# Substitutions in a minibinder for a Streptomyces protein

The target is a polymerase nucleotidyl transferase domain-containing protein from Streptomyces.

Target sequence: MKRERATEMLHKMLDNLDAGSRPLDLVDEVYVFGSYARGALQPGDLDVAVIHRTDTEFTEHVVGALMYGRDPMAGMKRALKGSKRGFQFQFNQNDRLPEGSEPRLLWKRGDTRATAEERLQAMKADPDAGRAPRDAMIEQFDGLDRWIPLPIRIRLVELVDTGAIEISRIALTAADPTDPAAVAALGRRWKTDSPLHRAAAAAVRYTEDSGMSPPSLWVQGQPLDHRRNQYGADALWINLGWYHFDQLVFRLREGAQSLEVVRPTRTQPLHALHITVRDIAALAPL

Starting binder: MSEEKKKYYRMLIKGLRKKLAELEDEFLENLDDDKSDKEKQQKFNSFSTAYRESIRFLESKLENS

Predicted complex (target, then binder):
């Protein structure tokens, strides 16, 4: 789209935020990121990150939408954008924004319309806007970076750089666990030809071969043994394909460790990142 | 909060956790080798965030009761 049209869309969104009608009264902060925030004259989608509160009424509406397979954020999207097309919204996902696109604060609860307008005008066009600087890269990501989403790489590098966590790269061998109870538990969740079964089995086998004996072992958000479902520092979380990553920081604050299978596949080599806490106090601000 | 409401919230949390696991499994089992459909990814991210935040909110209500 043309930058001028994107700016007009943001002006309308600011009017809606200023009016503050439900559910926009729950919005705390709005950021612009991506090509528009970098100054592009022809941005693709208009990337907007929204930080919002919840309450009982909002949560009950979201639960209702989820039960019927409807978009849980459709109401908030409509309130923000009206009938305009070309927005890409992220809700409460600010810890996943790309490094180097530097999200620009557009609106904060309590702003006057004029203050928000000044922030919008500060987002200058730049005919020479390049691509975002790359690479939240460490040695452990070499050759895996295309399957580790950039927002996740940014977060992990930040945590490594502060000394909060340590990351080890693991080449997994495709093999079943030796424990018959583990084999049965995985078989109840996934068929043996599933890429999720292959990845989970390999990760559980790795914990056996490495002599790990966590009192609580979690696979894709569920306990492997239903009777051993405690949270805390002795828990190990096996995640498949990063889709539980937004919970990872919460588990790290409890002192847990994770084994993040980078990409579950039927046939390709399996790699994991073993993430351990080194300084739990460095995680507290998060 | 009443014991009836606590029981209701525990039921909701259990159901939400089950549906989230099904959503995640379905998404990952249908993920393309090198690329994901942008629309599928965005829908998955929206739904999974909504599930997790709803669960967290309901759990916080049980802890504070």
């Amino acid at each position: 789209m043309k930058r001028e049209r994107a700016t007009e869309m943001l002006h309308k969104m600011l009017d809606n935020l200023d009016a503050g009608s439900r559910p926009l009264d729950l919005v705390d902060e709005v950021y612009v990121f991506g090509s528009y925030a970098r100054g592009a004259l022809q941005p693709g989608d208009l990337d907007v990150a929204v930080i919002h509160r919840t309450d009982t009424e909002f949560t009950e509406h979201v639960v209702g939408a989820l039960m019927y397979g409807r978009d849980p954020m459709a109401g908030m999207k409509r309130a923000l954008k009206g009938s305009k097309r070309g927005f890409q919204f992220q809700f409460n996902q600010n810890d996943r924004l790309p490094e180097g696109s530097e999200p620009r604060l557009l609106w904060k609860r309590g702003d006057t319309r004029a203050t928000a307008e000044e922030r919008l005008q500060a987002m200058k066009a730049d005919p020479d806007a390049g691509r975002a600087p790359r690479d939240a890269m460490i040695e452990q990501f070499d050759g895996l970076d295309r399957w580790i989403p950039l927002p996740i790489r940014i977060r992990l590098v930040e945590l490594v750089d502060t000394g909060a966590i340590e990351i080890s790269r693991i080449a997994l061998t495709a093999a079943d666990p030796t424990d018959p109870a583990a084999v049965a538990a995985l078989g109840r969740r996934w068929k043996t030809d599933s890429p999720l079964h292959r990845a989970a089995a390999a990760a559980v086998r790795y914990t056996e071969d490495s002599g790990m004996s966590p009192p609580s072992l979690w696979v894709q958000g569920q306990p492997l043994d239903h009777r051993r479902n405690q949270y805390g520092a002795d828990a190990l979380w096996i995640n498949l394909g990063w889709y539980h990553f937004d919970q990872l920081v919460f588990r790290l604050r409890e002192g847990a460790q994770s084994l993040e299978v980078v990409r579950p596949t039927r046939t390709q080599p399996l790699h994991a990142l073993h993430i351990t806490v080194r300084d739990i106090a460095a995680l507290a601000p998060l | 909060m009443s014991e009836e409401k606590k029981k209701y919230y525990r039921m909701l949390i259990k159901g939400l956790r089950k549906k989230l696991a099904e959503l995640e499994d379905e998404f990952l089992e249908n993920l393309d080798d090198d690329k994901s459909d942008k629309e599928k990814q965005q829908k998955f991210n929206s739904f999974s965030t909504a599930y997790r935040e709803s669960i967290r909110f309901l759990e916080s209500k049980l802890e504070n009761s």

All structures and binding outcomes here are computed predictions, not measurements.

## Design 1

Should I prioritize a binder with isoleucine in place of both Phe27 and Glu29?

Prediction: No, expected binding falls, so the starting binder remains the parent.

In the first helix, Ile27 still rests against target Tyr243. Ile29, however, loses glutamate's hydrogen bond to target Ser194 and its packing against Leu196, and binder Asp25 loses a hydrogen bond to target Trp190. These losses may outweigh new contacts farther along the helix.

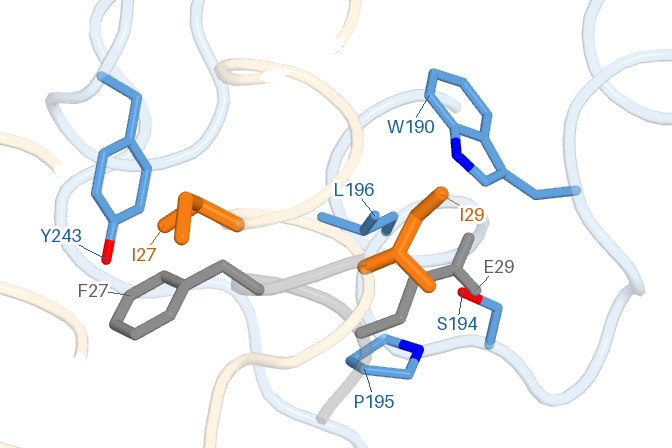
Isoleucine in place of Phe27 and Glu29 near target Ser194, Leu196 and Tyr243, with old side chains gray, new ones orange and target residues blue. Each close-up shows one of several predicted models, with close polar atoms joined by dashes; some don't hold up in repeat predictions, and the text doesn't count them.

## Design 2

True or false: tryptophan in place of Phe47 and tyrosine in place of Leu58 would cost some binding.

Prediction: False; modelled binding improves, and this design becomes the parent.

Both second-helix positions keep their partners: Trp47 lies against target Leu66 and the Gly69 to Pro72 loop, and Tyr58 against target Thr59. Larger aromatic side chains may cover these surfaces better, though neither substitution can be credited alone.

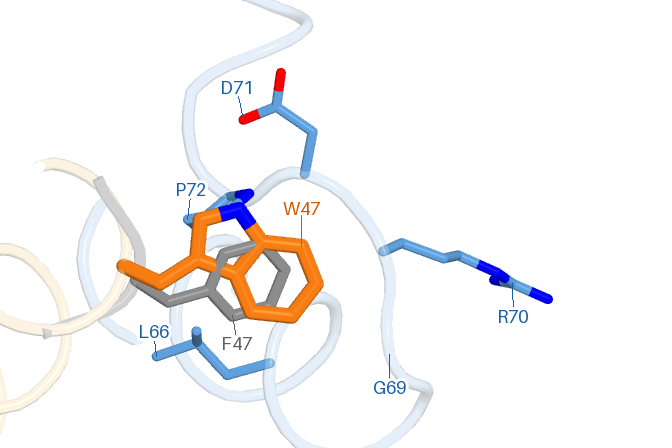
Tryptophan in place of Phe47, beside target Leu66 and Gly69 to Pro72.

## Design 3

Could methionine in place of Leu28 and aspartate in place of Glu53 loosen the binder's grip?

Prediction: No, the computed grip stays about the same, and the parent is kept.

Met28 gives up leucine's steady contacts with target Leu196 and Tyr243, which suggests they are dispensable. The shorter Asp53 no longer packs against target Asn92 but keeps the hydrogen bond, perhaps the more useful interaction.

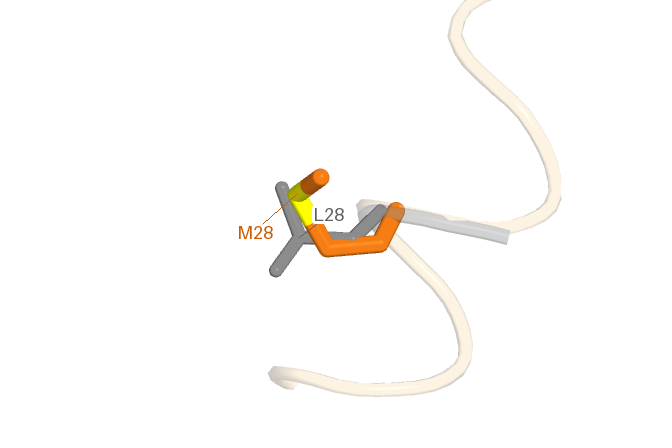
Methionine in place of Leu28, with the parent overlaid on the new pose.

## Design 4

True or false: isoleucine in place of Leu16 and asparagine in place of Asp33 strengthen binding.

Prediction: False; predicted binding gets much weaker, and both substitutions are dropped.

Leu16, in the first helix, nestles against target Val63 and Met67, whereas Ile16 only grazes Val63. Isoleucine branches closer to the backbone and may fit this hydrophobic patch poorly. Binder loop position 33 has only glancing contacts before and after, but its lost charge could also matter.

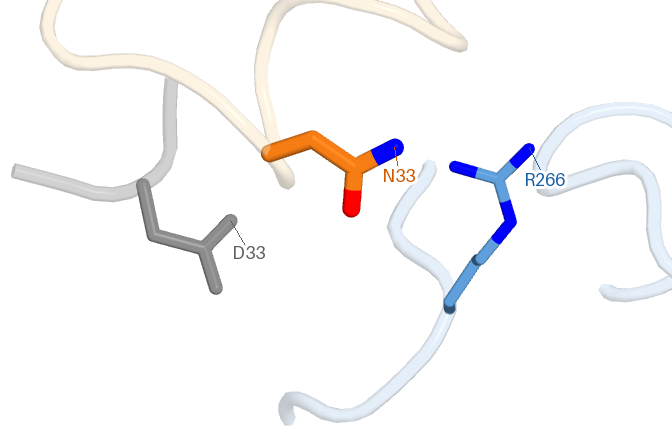
Asparagine in place of Asp33 near target Arg266, with the parent overlaid on the new pose.

## Design 5

Which way does binding move with isoleucine in place of Glu29, glutamate in place of Leu31 and leucine in place of Asp34?

Prediction: Downward; modelled binding deteriorates, and the parent stays.

Ile29 touches target Ser194 and Pro195 but loses the hydrogen bonds to Ser194 and Arg266. In the binder's loop, Glu31 settles against target Arg263, while position 34 still has no steady partner. As in design 1, losing Glu29 is a plausible cause, and a new salt bridge from binder Asp32 to target Arg263 does not rescue the design.

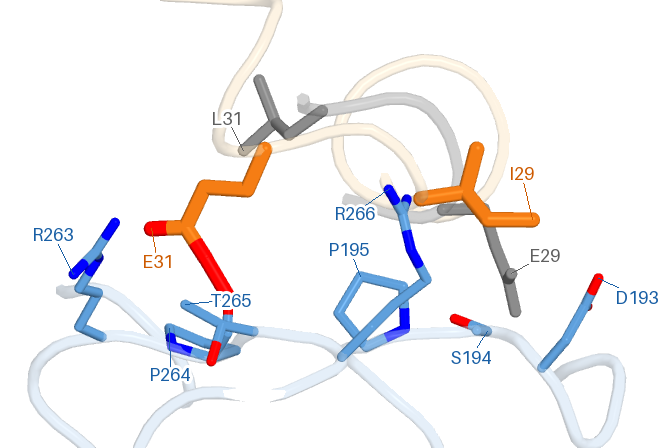
Isoleucine in place of Glu29 and glutamate in place of Leu31, near target Ser194, Pro195, Arg263 and Arg266.

## Design 6

Is it favorable to put aspartate in place of Glu26, arginine in place of Ser54 and phenylalanine in place of Tyr58?

Prediction: No, it is strongly unfavorable for computed binding, and none is kept.

Position 26 has no steady contact either way. Arg54 presses against target Thr59, Val62 and Val63, which serine only brushes, and Phe58 adds target Val63 to its Thr59 contact. Meanwhile, binder Leu16 loses Val63. A bulky, charged residue may crowd this largely nonpolar patch, though the missing tyrosine hydroxyl could contribute.

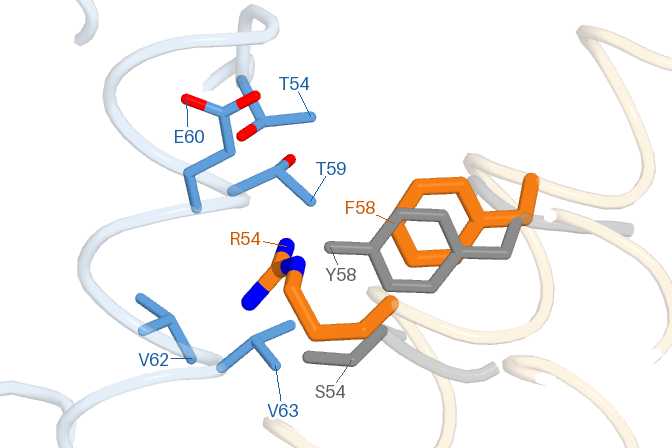
Arginine in place of Ser54 and phenylalanine in place of Tyr58, beside target Thr59, Val62 and Val63.

## Design 7

Should I prioritize phenylalanine in place of Leu16, arginine in place of Glu53 and methionine in place of Tyr58?

Prediction: No, expected binding falls sharply, so the parent stands.

Phe16 keeps target Val63 and Met67 and adds Leu66. Arg53 still touches target Asn92 but loses the hydrogen bond, and Met58 loses tyrosine's contact with target Thr59. Either loss could be responsible, as could the extra bulk at position 16.

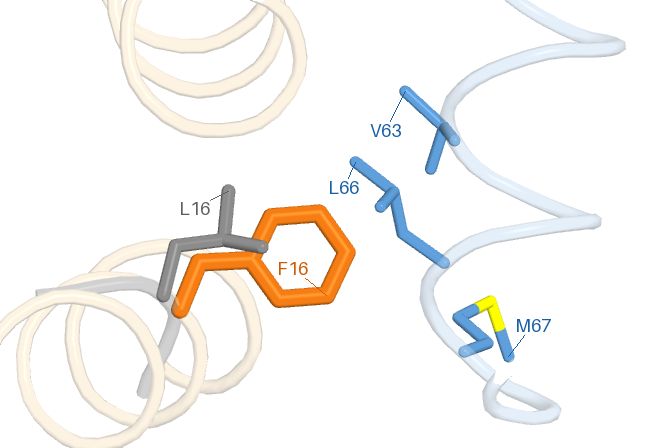
Phenylalanine in place of Leu16, beside target Val63, Leu66 and Met67.

## Design 8

True or false: isoleucine in place of Gly15, glutamine in place of Ala21 and alanine in place of Asp37 would cost some binding.

Prediction: False; predicted binding rises, and all three pass into the new parent.

Ile15 reaches target Met67, adding hydrophobic packing where glycine has no side chain to offer. Replacing glycine may also steady the first helix. Gln21 newly skims target Gln220 and Tyr243, and position 37 remains without a steady contact. Ile15 seems the likeliest contributor, but it is not tested alone.

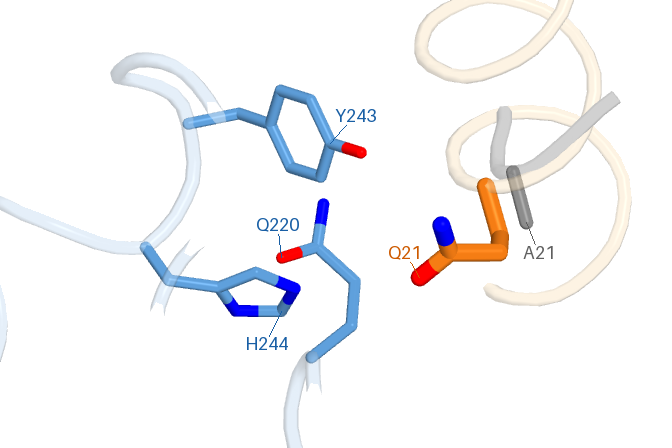
Glutamine in place of Ala21, near target Gln220, Tyr243 and His244.

## Design 9

Could serine in place of Leu16, with aspartate in place of both Tyr51 and Phe57, loosen the grip?

Prediction: Yes, the modelled grip loosens greatly, and the design is set aside.

In the parent, Leu16 meets target Val63 and Met67, Tyr51 meets target Leu66, and Phe57 covers target Thr54 to Thr56 and Thr59. The variant cannot be placed reliably on the target, so its contacts are unknown. Small polar or charged side chains probably remove too much hydrophobic surface.

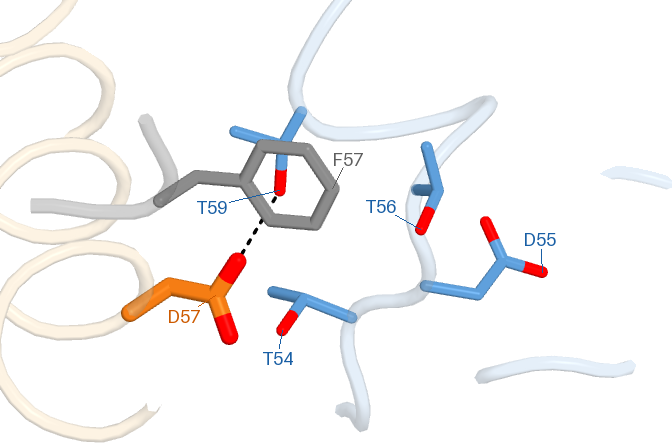
Aspartate in place of Phe57, with target Thr54, Asp55, Thr56 and Thr59.

## Design 10

True or false: asparagine in place of Glu24 and arginine in place of Tyr51 strengthen binding.

Prediction: False; computed binding is far weaker, and the parent is unchanged.

Asn24 keeps the contact with target Tyr243, and Arg51 the one with target Leu66, so these contacts do not explain the drop. Arginine may be a poorer partner for leucine than an aromatic ring is. Elsewhere, binder Lys19 loses target Met67, and binder Leu28 loses target Tyr243.

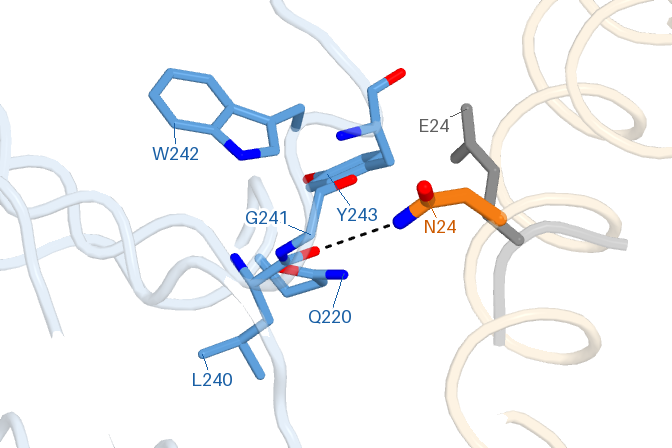
Asparagine in place of Glu24, near target Gln220 and Tyr243.

## Design 11

In which direction does binding shift with tryptophan in place of Thr49, valine in place of Tyr51 and phenylalanine in place of Glu53?

Prediction: Steeply downward in the model, so none is carried forward.

Trp49 keeps target Asn92 and Gln93 and adds His52, Thr54 and Phe58. Binder Phe53 trades the Asn92 hydrogen bond for packing against target Thr54, Phe58 and Thr59, while the smaller Val51 still touches target Leu66. The new rings may disturb the existing fit, since binder Phe57 loses target Asp55 and Thr56, and binder Leu16 loses target Val63.

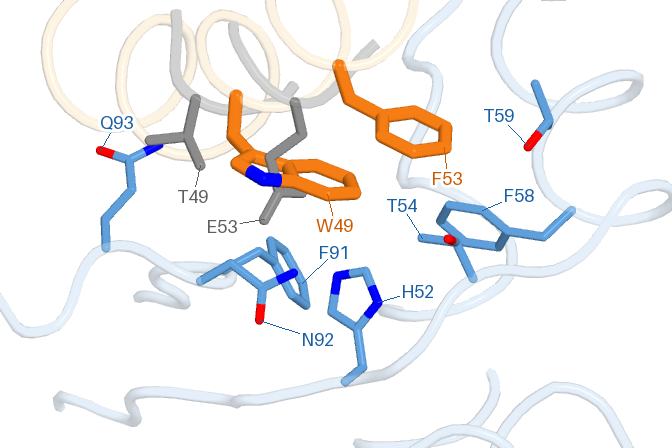
Tryptophan in place of Thr49 and phenylalanine in place of Glu53, near target His52, Thr54, Phe58 and Asn92.

## Design 12

Would you call isoleucine in place of Leu28, aspartate in place of Gln42 and phenylalanine in place of Asn45 a favorable change?

Prediction: It is about neutral for expected binding, and the parent remains.

Ile28 preserves leucine's packing against target Leu196, Tyr243 and Pro264. In the second helix, Asp42 loses the hydrogen bond to target Gln88, while Phe45 exchanges a faint contact with target Gln93 for packing against Arg96. These effects may be small or may cancel.

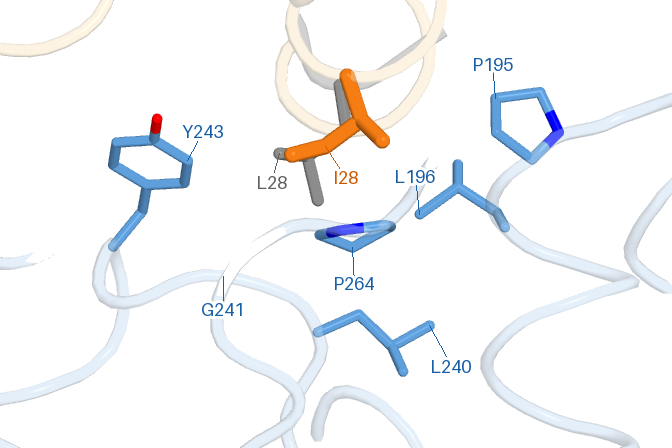
Isoleucine in place of Leu28, among target Leu196, Tyr243 and Pro264.

## Design 13

Should I prioritize glutamine in place of Leu28, asparagine in place of Asp33 and glutamate in place of Ser46?

Prediction: No, modelled binding falls, and the parent is retained.

Gln28 loses leucine's packing, although design 3 tolerates a similar loss. Uncharged Asn33 forfeits a salt bridge to target Arg263. Glu46 trades a backbone hydrogen bond with target Gln93 for contact with Met73 and a salt bridge to Lys77, but sits near the target's negatively charged Asp71. Binder Glu29 also loses its bond to target Ser194, so several polar changes may share the blame.

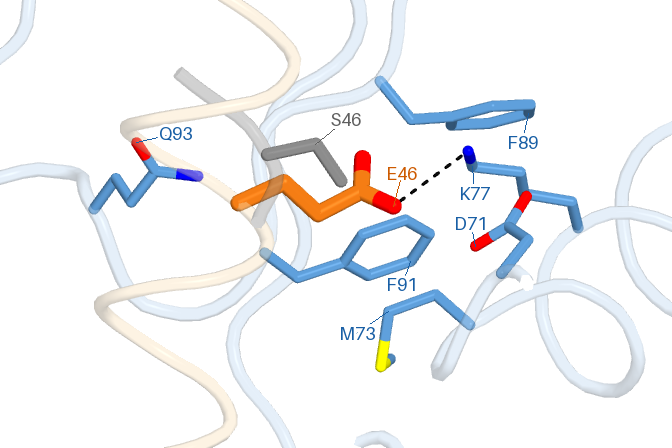
Glutamate in place of Ser46, near target Asp71, Met73, Lys77 and Gln93.

## Design 14

True or false: phenylalanine in place of Asn45 and glutamate in place of Lys61 would cost some binding.

Prediction: False; computed binding is roughly retained, though neither substitution is adopted.

Position 45 only grazes target Gln93 with either side chain, and Glu61 loses lysine's slight contact with target Thr56. Both second-helix positions appear peripheral.

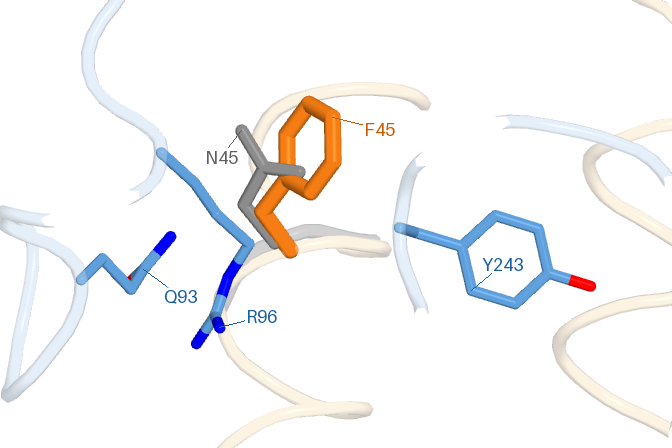
Phenylalanine in place of Asn45, near target Gln93, Arg96 and Tyr243.

## What the target wants from a binder

The best overall is design 8, predicted to bind far better than the start. It carries Trp47 and Tyr58 from design 2, plus Ile15, Gln21 and Ala37.

Final sequence: MSEEKKKYYRMLIKILRKKLQELEDEFLENLDDDKSAKEKQQKFNSWSTAYRESIRFYESKLENS

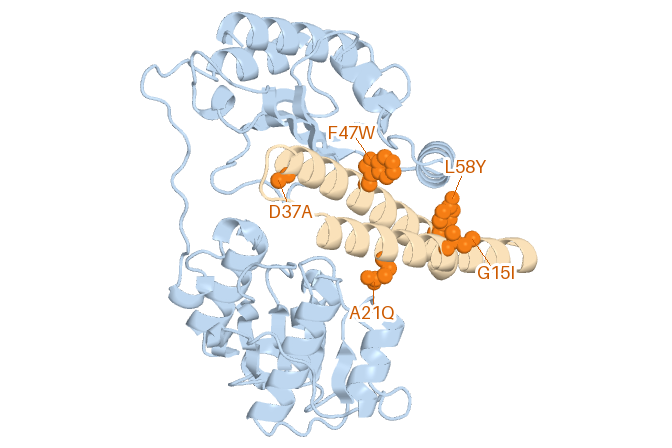
The final complex, with the target pale blue, the binder pale orange and the substituted side chains as orange spheres.

The predictions favor hydrophobic coverage of the target helix from Thr59 to Met67 and its flanking loops. The binder supplies this through aliphatic Ile15 and Leu16 and aromatic Trp47, Tyr51, Phe57 and Tyr58. They also favor acidic binder residues at polar sites: Glu29 for target Ser194, Asp33 for target Arg263, and glutamate or aspartate at 53 for target Asn92. Binder position 28 accepts leucine, isoleucine or methionine, and positions 42, 45 and 61 appear tolerant.

The predictions disfavor replacing Leu16 or Tyr51, removing those acids, or adding bulk at 49, 53 or 54, even when it creates new contacts. Because every design combines substitutions, each of these single-position preferences is an inference.